# Side-chain replacements in an antibody Fv directed at an Hpt domain

The starting design is an antibody Fv, with heavy (HC) and light (LC) variable domains, set against a mostly helical Hpt domain-containing protein from Eubacteriales. All structures and effects on binding described here are inferred by computation, and none has been measured.

Target sequence: MKKFAVKFLSDTSFSDLKQALEEGNAENAFRAAHTLKEICLNLGFDGLYKASYELTEKLRGRVIEGSDELFSEVEKQYNKTIDALSGIE

Starting design: VH: QVQLVQSGAEVKKPGASVKVSCRASGYTDRKYHVSWVRQAPGQGLEWMGWIVPLIDRTDYSQKLQGRVTMTTDTSTNTVYMELRTLQSDDTAVYYCARHPGIDADGFDYQGRFVWGQGTTVTVSS VL: DVVMTQSPLSLPVTLGQPASISCRSSQSLLSYFGNTQLNWFQQGPGQSPRRLIYKASNRASGVPDRFSGSGSGTDFTLKISRVEAEDVGVYYCMQSYDVPLTFGGGTKVEIK

In silico complex, binder last:
């Protein structure tokens, strides 16, 4: 449990995704979203997995237009996940 | 020890629809995907699409988009595949397969890539 | 789509001799967690496929140790060290890295 949280907190996939979308780099955005999705499935972050899955499928065509709402949901779920992992025992 | 049992063979005319069922028995884990794969006589395997129960999503091959629908009934552990507007080149054995999704490297070592017995669908006039 | 290319298409082998089947992918199948998302399936005559190998080199439960998988990146091999009569059938590689899932064209193994 703790080792997976440390791995996720050091992962750059979300920041890479955000940067790629800001830069209009559809290829990098797709690959970052795909990586984030893979991490979330394996770590059991179901909400972020669903959000990142949807965005990944949108970006599979390498077209960024229309992805704003999907990315907003990814960011919302990402922040929820980070907050949950930062919680005190 | 998951087993997949599919509905029986079907003979259809061009333009009809077919709905094939695939029921899982034994251990169930919502992180599995269920794919449908078909095999025309003497041909290789063709992925048709899958249902992803964890996130309530279906993804279909582009070739079949618009003609195929996959649904689930969680109360009976059954997945359905419906193929509409059948033509003769849809004649095939249709398999369901339960498997970990892509990216499931750390999951489902207890589960397997498990195939149903196949359902022969013959489309002829 | 990831294209999977299999060779040979037909592989006649003498009983007890080795067999080797090649599969190539149009892109790397290496996942974030360091696993290669390549599977091998065996389909006996009139039967459903069954998985032989997952993650390129891991034997599925109940698969005899005469079957082995190797390779990484884009080039993969399935080997049968000593072919037995029950090994006849068609062998498929499949990538599980990206959607759509795609299969190789198959290799028919026959005893002769």
């Amino acid at each position: 449990m703790k080792k997976f949280a440390v791995k996720f907190l050091s992962d750059t996939s979300f920041s890479d995704l955000k940067q790629a979308l800001e830069e209009g780099n559809a290829e990098n955005a797709f690959r970052a979203a795909h990586t984030l999705k893979e991490i979330c499935l394996n770590l059991g972050f179901d909400g972020l997995y669903k959000a990142s899955y949807e965005l990944t499928e949108k970006l599979r065509g390498r077209v960024i237009e229309g992805s704003d709402e999907l990315f907003s949901e990814v960011e919302k779920q990402y922040n929820k996940t980070i907050d949950a992992l930062s919680g005190i025992e | 020890q998951v087993q997949l049992v599919q509905s029986g063979a079907e003979v259809k005319k061009p333009g009809a629809s077919v709905k094939v069922s695939c029921r899982a028995s034994g251990y169930t884990d919502r992180k599995y995907h269920v794919s449908w794969v078909r095999q025309a006589p003497g041909q290789g395997l063709e992925w048709m699409g899958w249902i992803v129960p964890l996130i309530d999503r279906t993804d279909y091959s582009q070739k079949l988009q618009g003609r195929v629908t996959m649904t689930t009934d969680t109360s009976t552990n059954t997945v359905y595949m419906e193929l509409r507007t059948l033509q003769s080149d849809d004649t095939a054995v249709y398999y369901c397969a339960r498997h970990p999704g892509i990216d499931a490297d750390g999951f489902d070592y207890q589960g397997r890539f498990v195939w149903g017995q196949g359902t022969t669908v013959t489309v002829s006039s | 789509d990831v294209v999977m290319t299999q060779s040979p298409l037909s592989l006649p082998v003498t009983l007890g001799q080795p067999a080797s089947i090649s599969c190539r992918s149009s892109q790397s199948l290496l996942s974030y967690f360091g696993n290669t998302q390549l599977n091998w399936f065996q389909q006996g005559p009139g039967q459903s496929p069954r998985r032989l190998i997952y993650k390129a080199s891991n034997r599925a439960s109940g698969v005899p140790d005469r079957f082995s998988g190797s390779g990484s990146g884009t080039d993969f091999t399935l080997k049968i060290s000593r072919v037995e009569a029950e090994d006849v059938g068609v062998y498929y590689c499949m990538q599980s890295y990206d959607v759509p899932l795609t299969f190789g064209g198959g290799t028919k193994v026959e005893i002769k």

Numbering is sequential along each chain, and residues without an HC or LC label belong to the target.

CDR-H2 lies along Tyr49, Lys50 and Tyr53, with HC Trp50 and HC Asp59 hydrogen bonding to Tyr53 and HC Arg57 pairing with Glu54. CDR-H3 gathers around Asn42, while CDR-L1 rests against Lys7, Thr35 and Ile39. Further salt bridges join HC Arg30 to Asp46, HC Asp103 to Lys37 and LC Asp98 to Arg60. Each step is made on, and compared with, the current lead, initially this design.

## 1. HC Asp103Thr + LC Tyr32Ile

This pair is expected to reduce affinity and is not kept. In CDR-H3, HC Asp103 forms a salt bridge with Lys37, while in CDR-L1, LC Tyr32 hydrogen bonds to Asp11 and leans on Thr35 and Ile39. Threonine lacks the charge, and isoleucine the ring and hydroxyl. The variant cannot be placed reliably, and the two effects cannot be separated.

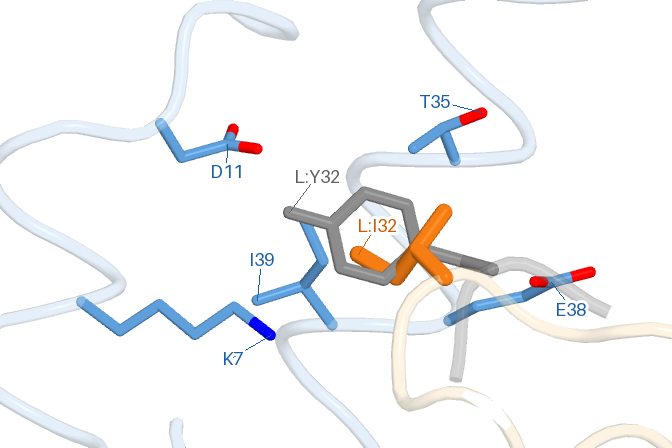
LC Tyr32Ile near Lys7, Asp11, Thr35, Glu38 and Ile39, with the old side chain gray, the new one orange and target residues blue. In every panel, a dashed line is a polar contact in that particular model; some don't hold up in repeat predictions, and the text doesn't count them.

## 2. HC Asp59Leu

Leucine at this CDR-H2 position is expected to reduce affinity, so the lead stands. HC Asp59 contacts and hydrogen bonds to Tyr53, although it sits near the similarly charged Glu57. Leucine removes that repulsion but cannot supply the bond, which may matter more. No dependable binding arrangement emerges.

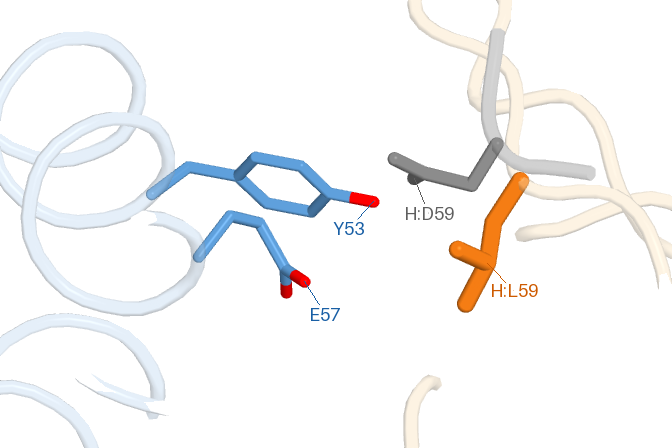
HC Asp59Leu beside Tyr53 and Glu57.

## 3. HC Asp103Asn + LC Ser31Asn

Together these replacements are expected to enhance affinity, and both enter the current lead. HC Asn103 gives up the Lys37 salt bridge but no longer presses a negative charge against Glu38, and it retains the backbone hydrogen bond to Asn42. In CDR-L1, LC Ser31 only grazed Glu38, whereas the longer asparagine lies against it and forms a hydrogen bond.

Elsewhere, LC Tyr97 gains contact with His34, while HC Arg57 loses its Glu54 salt bridge and HC Phe107 leaves Asn42. Neutral amides plausibly suit Glu38, though neither replacement can be credited alone.

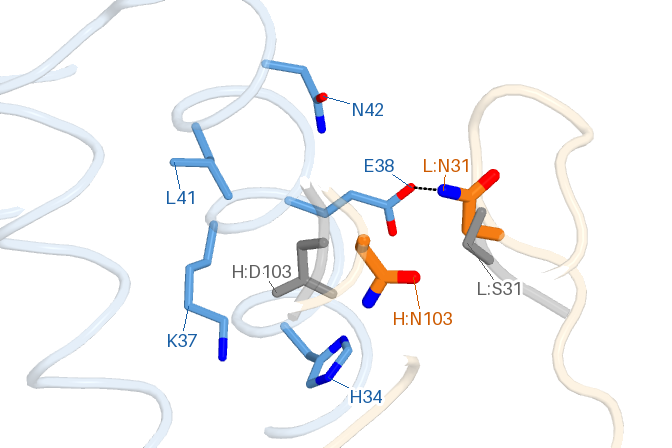
HC Asp103Asn + LC Ser31Asn with His34, Lys37, Glu38, Leu41 and Asn42.

## 4. HC Asp59Met

Methionine is expected to reduce affinity sharply and is set aside. Like leucine, it offers no good substitute for the aspartate's hydrogen bond to Tyr53, and the modelled placement is again uncertain.

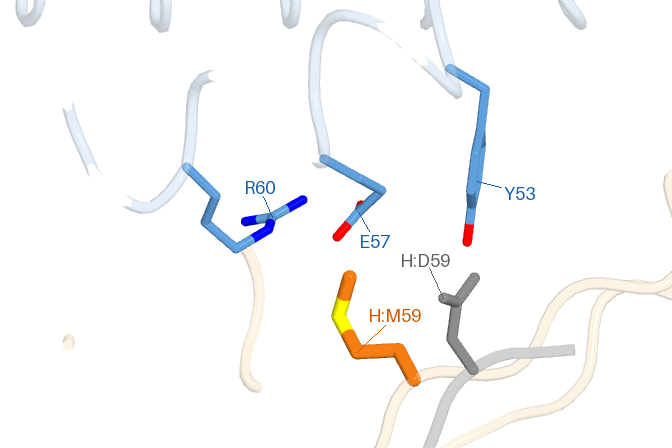
HC Asp59Met near Tyr53, Glu57 and Arg60.

## 5. LC Tyr32Trp

The larger ring is expected to enhance affinity, and it joins the lead. Tryptophan preserves the tyrosine's contacts with Asp11, Thr35 and Ile39, including the Asp11 hydrogen bond, and the backbone bond to Glu38. It also reaches Phe4, Lys7 and Phe8, adding a backbone hydrogen bond with Lys7, while neighboring LC Phe33 gains Leu43. The indole probably suits this site because it covers more nonpolar surface while still offering a hydrogen-bond donor.

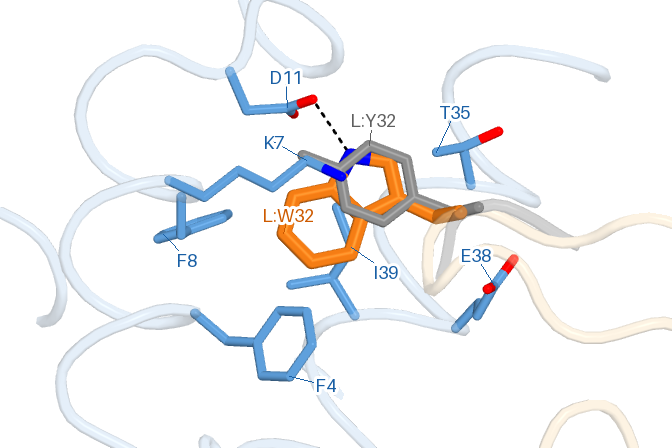
LC Tyr32Trp among Phe4, Lys7, Phe8, Asp11, Thr35, Glu38 and Ile39.

## 6. HC Leu54Tyr

Expected affinity is essentially unchanged, and leucine stays. In CDR-H2, HC Leu54 touches Asp46 and Tyr49, whereas tyrosine keeps only Tyr49. HC Lys31 gains a salt bridge with Asp46, but HC Val52 loses contact with Tyr53. These shifts may roughly cancel.

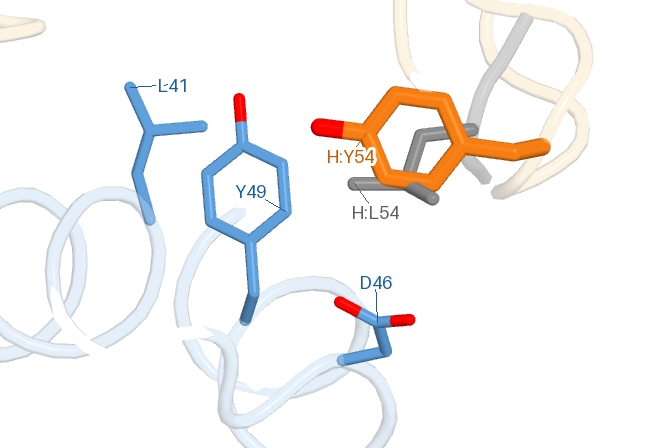
HC Leu54Tyr near Leu41, Asp46 and Tyr49.

## 7. HC Arg57Ser + LC Asp98Gln

This combination is expected to reduce affinity greatly and is dropped. In the lead, HC Arg57 rests on Tyr53, and LC Asp98 in CDR-L3 bonds to His34 and pairs with Arg60. Serine offers little surface, and glutamine cannot form a salt bridge. Either could contribute, but the variant's position on the target is unresolved.

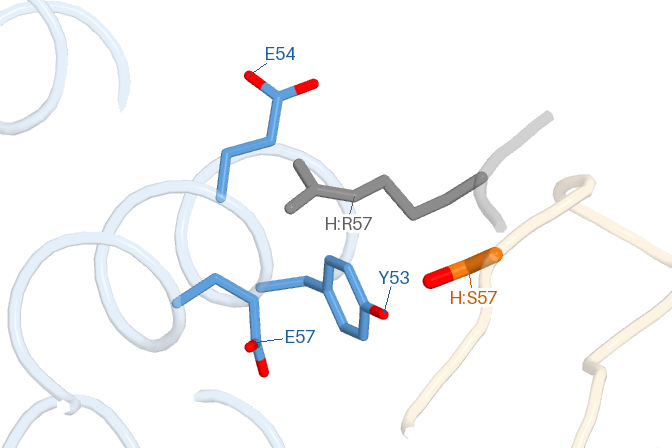
HC Arg57Ser near Tyr53, Glu54 and Glu57.

## 8. HC Arg57Asp

A large reduction in affinity is expected from this charge reversal, so arginine remains. Aspartate replaces the long side chain lying on Tyr53 with a short acid near Glu54 and Glu57. Repulsion is a reasonable explanation, although no reliable model of the complex supports it.

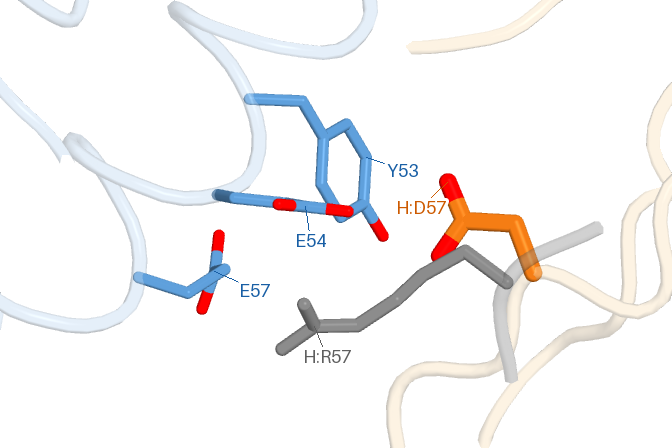
HC Arg57Asp, laid onto the earlier design's pose, near Tyr53, Glu54 and Glu57.

## 9. HC Arg57Ile

Isoleucine is expected to reduce affinity and is not adopted. It maintains the Tyr53 contact and adds Glu54, but HC Val52 comes away from Tyr53 and HC Leu54 from Tyr49. The branched side chain may disturb the seating of CDR-H2, and it brings no positive charge to this acidic patch.

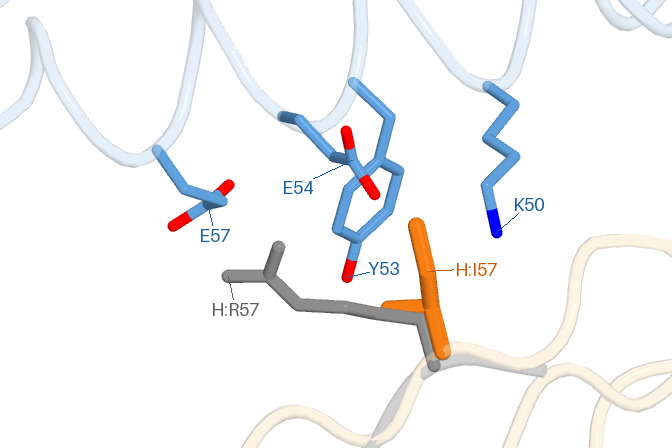
HC Arg57Ile with Lys50, Tyr53, Glu54 and Glu57.

## 10. HC Asp59Tyr

Here the replacement is expected to reduce affinity severely, leaving the lead as it is. The aspartate's hydrogen bond to Tyr53 disappears, and the bulky ring only brushes Tyr53, Glu57 and Arg60. A new contact between LC Asp98 and His34 apparently does not compensate.

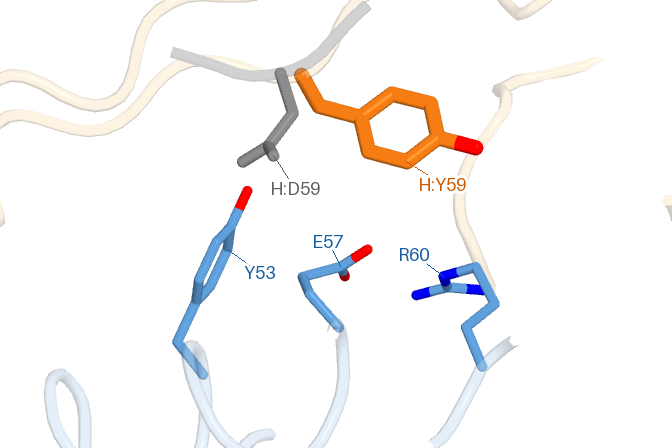
HC Asp59Tyr beside Tyr53, Glu57 and Arg60.

## 11. HC Arg57Val

Reduced affinity is expected with valine, which is discarded. It still touches Tyr53, but HC Val52 and HC Asp59 no longer lie snugly against that ring, and HC Leu54 loses Tyr49. As with isoleucine, the cost seems to spread along the loop, suggesting that arginine helps position its neighbors.

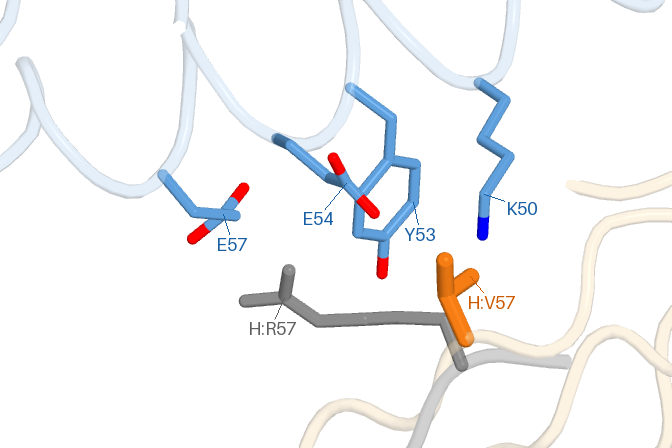
HC Arg57Val with Lys50, Tyr53, Glu54 and Glu57.

## 12. HC Ile55Leu + LC Tyr97Leu

The two leucines are expected to reduce affinity, and neither is retained. In CDR-H2, HC Leu55 covers Tyr49, Lys50 and Tyr53 as isoleucine did, but lacks the backbone hydrogen bond to Lys50. In CDR-L3, LC Leu97 scarcely reaches His34, where tyrosine made close contact and a backbone bond. LC Asp98 settles against His34, and HC Leu54 loses Asp46. Both replaced sites lose interactions, so either may be responsible.

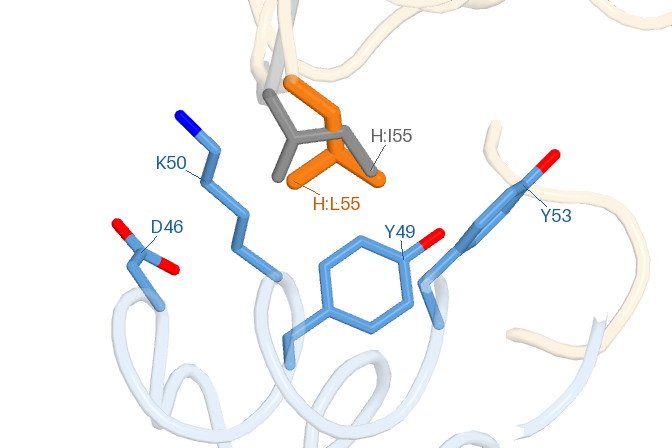
HC Ile55Leu near Asp46, Tyr49, Lys50 and Tyr53.

## 13. HC Asp105Tyr

This CDR-H3 replacement is expected to reduce affinity and goes no further. Tyrosine keeps the aspartate's backbone hydrogen bond to Asn42 and adds contact with Phe4 and Asn42. The contacts do not explain the decline.

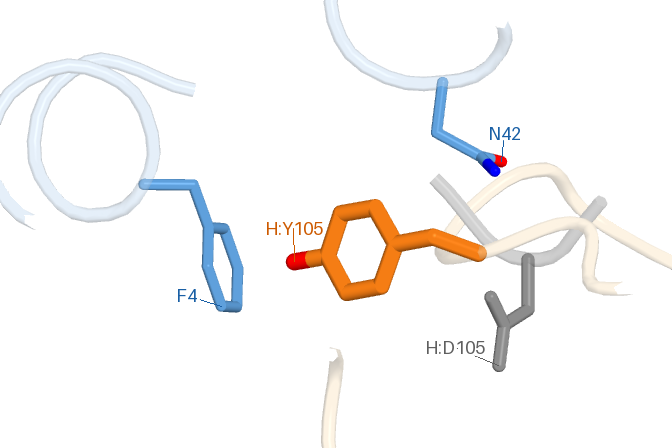
HC Asp105Tyr beside Phe4 and Asn42.

## 14. HC Phe107His + HC Gln110Glu

Affinity is expected to stay about level, and the lead is unaltered. HC Phe107 touches Met1, Phe4 and Leu43, whereas histidine makes no lasting contact. HC position 110, also in CDR-H3, has no consistent partner before or after. The phenylalanine's contacts may be worth little, unless the second replacement offsets their loss.

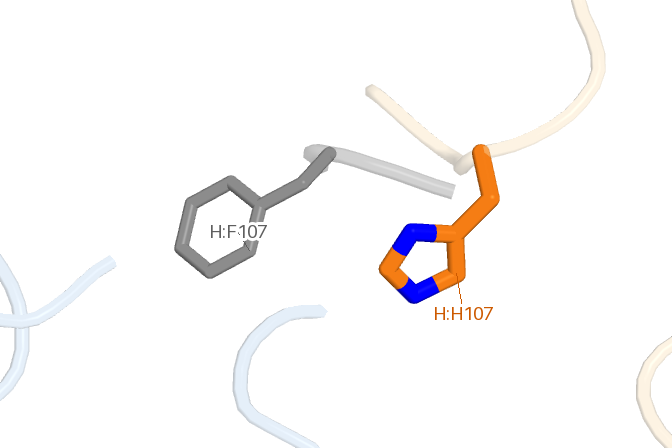
HC Phe107His, with the old binder laid onto the new pose and no target residue close enough to be drawn.

## 15. LC Val99Ile

Isoleucine is expected to enhance affinity and becomes part of the lead. This CDR-L3 position keeps its backbone hydrogen bond to Arg60, and the side chain now nestles against that residue too. The extra carbon probably covers part of the arginine's aliphatic stem.

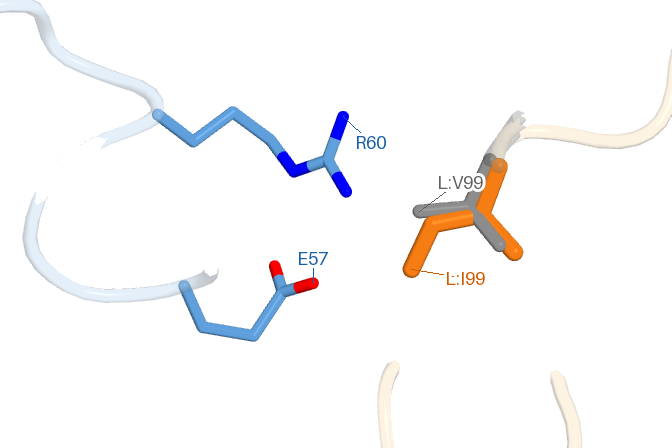
LC Val99Ile beside Glu57 and Arg60.

## 16. HC Asp59Gly

Removing the side chain is expected to reduce affinity, so aspartate is kept. Glycine loses the hydrogen bond to Tyr53 and hardly meets the ring. HC Arg57 regains its Glu54 salt bridge, but HC Ile55 loses its backbone bond to Lys50 and LC Phe33 leaves Glu38. Since small and large substitutes both fare worse, the Tyr53 bond appears to outweigh repulsion from Glu57.

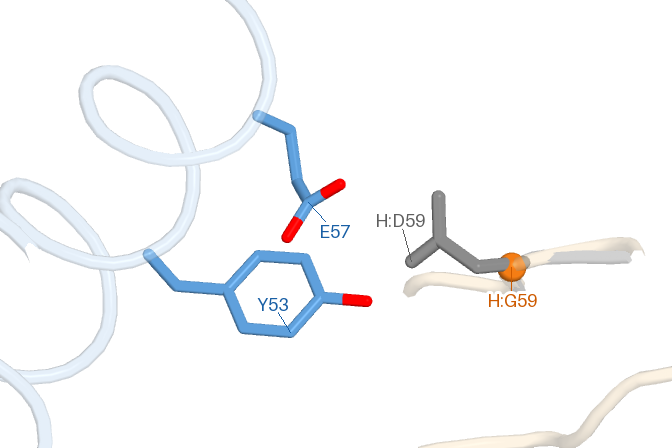
HC Asp59Gly near Tyr53 and Glu57.

## 17. HC Asp105His + LC Tyr97Asn

A steep reduction in affinity is expected, and the pair is rejected. HC His105 retains the backbone bond to Asn42 and adds contact with Met1 and Asn42. LC Asn97 retains the backbone bond to His34 but loses the ring's contact with it. LC Asp98 moves against His34, and HC His33 loses a hydrogen bond to Tyr49. Both positions also changed in earlier unfavorable variants, and their shares here are unknown.

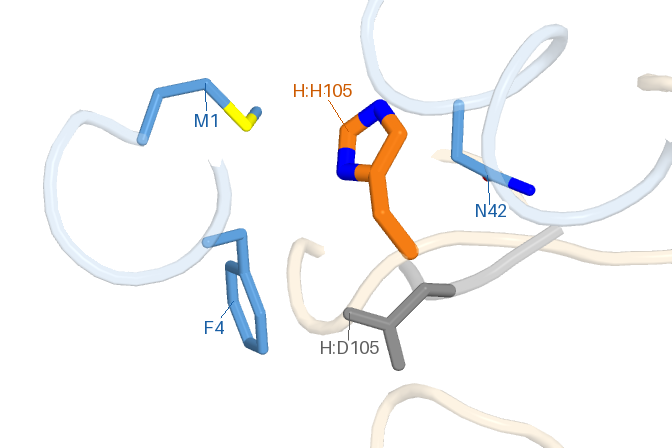
HC Asp105His with Met1, Phe4 and Asn42.

## 18. HC Gly106Phe + HC Tyr109Leu

These CDR-H3 replacements are expected to enhance affinity, and both are carried forward. HC Gly106 has no persistent contact in the lead, whereas phenylalanine lies against Phe4, Asn42 and Leu43 and makes a backbone hydrogen bond to Asn42. HC Phe107 gains Leu41 and loses Met1, and HC His33 loses its bond to Tyr49.

HC position 109 has no regular target partner with either side chain. Covering the nonpolar patch is the likelier source of the gain, but an indirect contribution from leucine cannot be excluded.

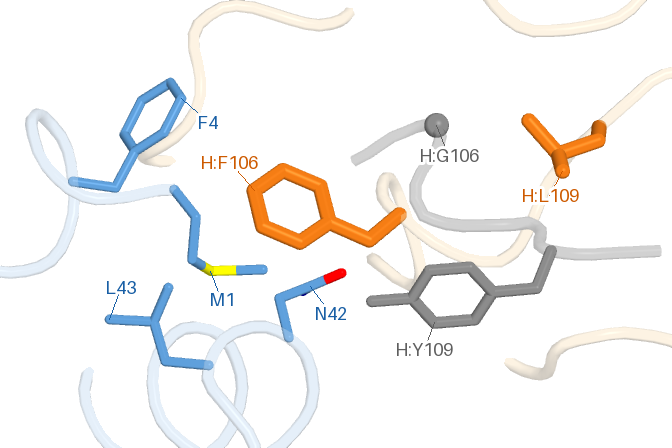
HC Gly106Phe + HC Tyr109Leu with Met1, Phe4, Asn42 and Leu43.

## The final design

The best design overall comes from step 18 and carries HC Asp103Asn + Gly106Phe + Tyr109Leu and LC Ser31Asn + Tyr32Trp + Val99Ile. Its interface is modelled with confidence, and its expected affinity is far higher than that of the starting design.

Final sequence: VH: QVQLVQSGAEVKKPGASVKVSCRASGYTDRKYHVSWVRQAPGQGLEWMGWIVPLIDRTDYSQKLQGRVTMTTDTSTNTVYMELRTLQSDDTAVYYCARHPGINADFFDLQGRFVWGQGTTVTVSS VL: DVVMTQSPLSLPVTLGQPASISCRSSQSLLNWFGNTQLNWFQQGPGQSPRRLIYKASNRASGVPDRFSGSGSGTDFTLKISRVEAEDVGVYYCMQSYDIPLTFGGGTKVEIK

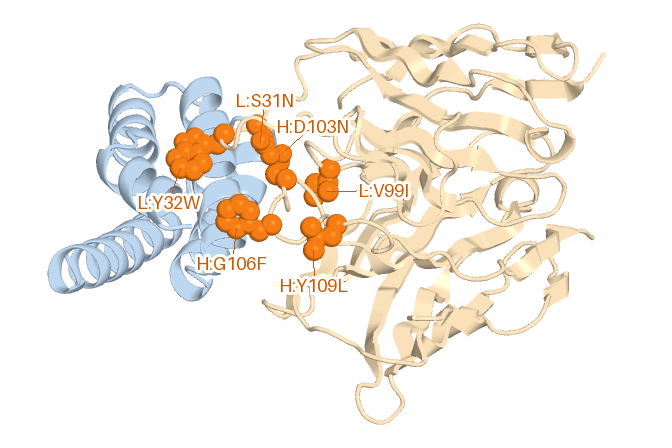
The whole final complex, with the target pale blue, the binder pale orange and side chains that differ from the start as orange spheres.

## What this target wants from a binder

The predictions favor aromatic coverage of the surface around Phe4, Phe8, Ile39 and Leu43. Tryptophan at LC position 32, which also bonds to Asp11, is the clearest case, accompanied by LC Phe33 and, from a paired replacement, HC Phe106. Beside Glu38 they favor neutral amides at HC 103 and LC 31, assessed only together, with CDR-H3 keeping its backbone bonds to Asn42.

Around Tyr49 and Tyr53, they favor preserving CDR-H2, with HC Trp50 and HC Asp59 as hydrogen-bond partners, HC Ile55 as nonpolar cover and the long, basic HC Arg57 near the glutamates. At His34 and Arg60, the preferred arrangement is a ring at LC 97, an acid at LC 98 and isoleucine at LC 99, though only the last was examined alone.

The predictions argue against nonpolar, bulky or absent side chains at HC 59, short, branched or acidic ones at HC 57, and rings at HC 105. Added contact does not by itself ensure higher expected affinity, and the favored replacements generally extend coverage while keeping existing hydrogen bonds at their own positions.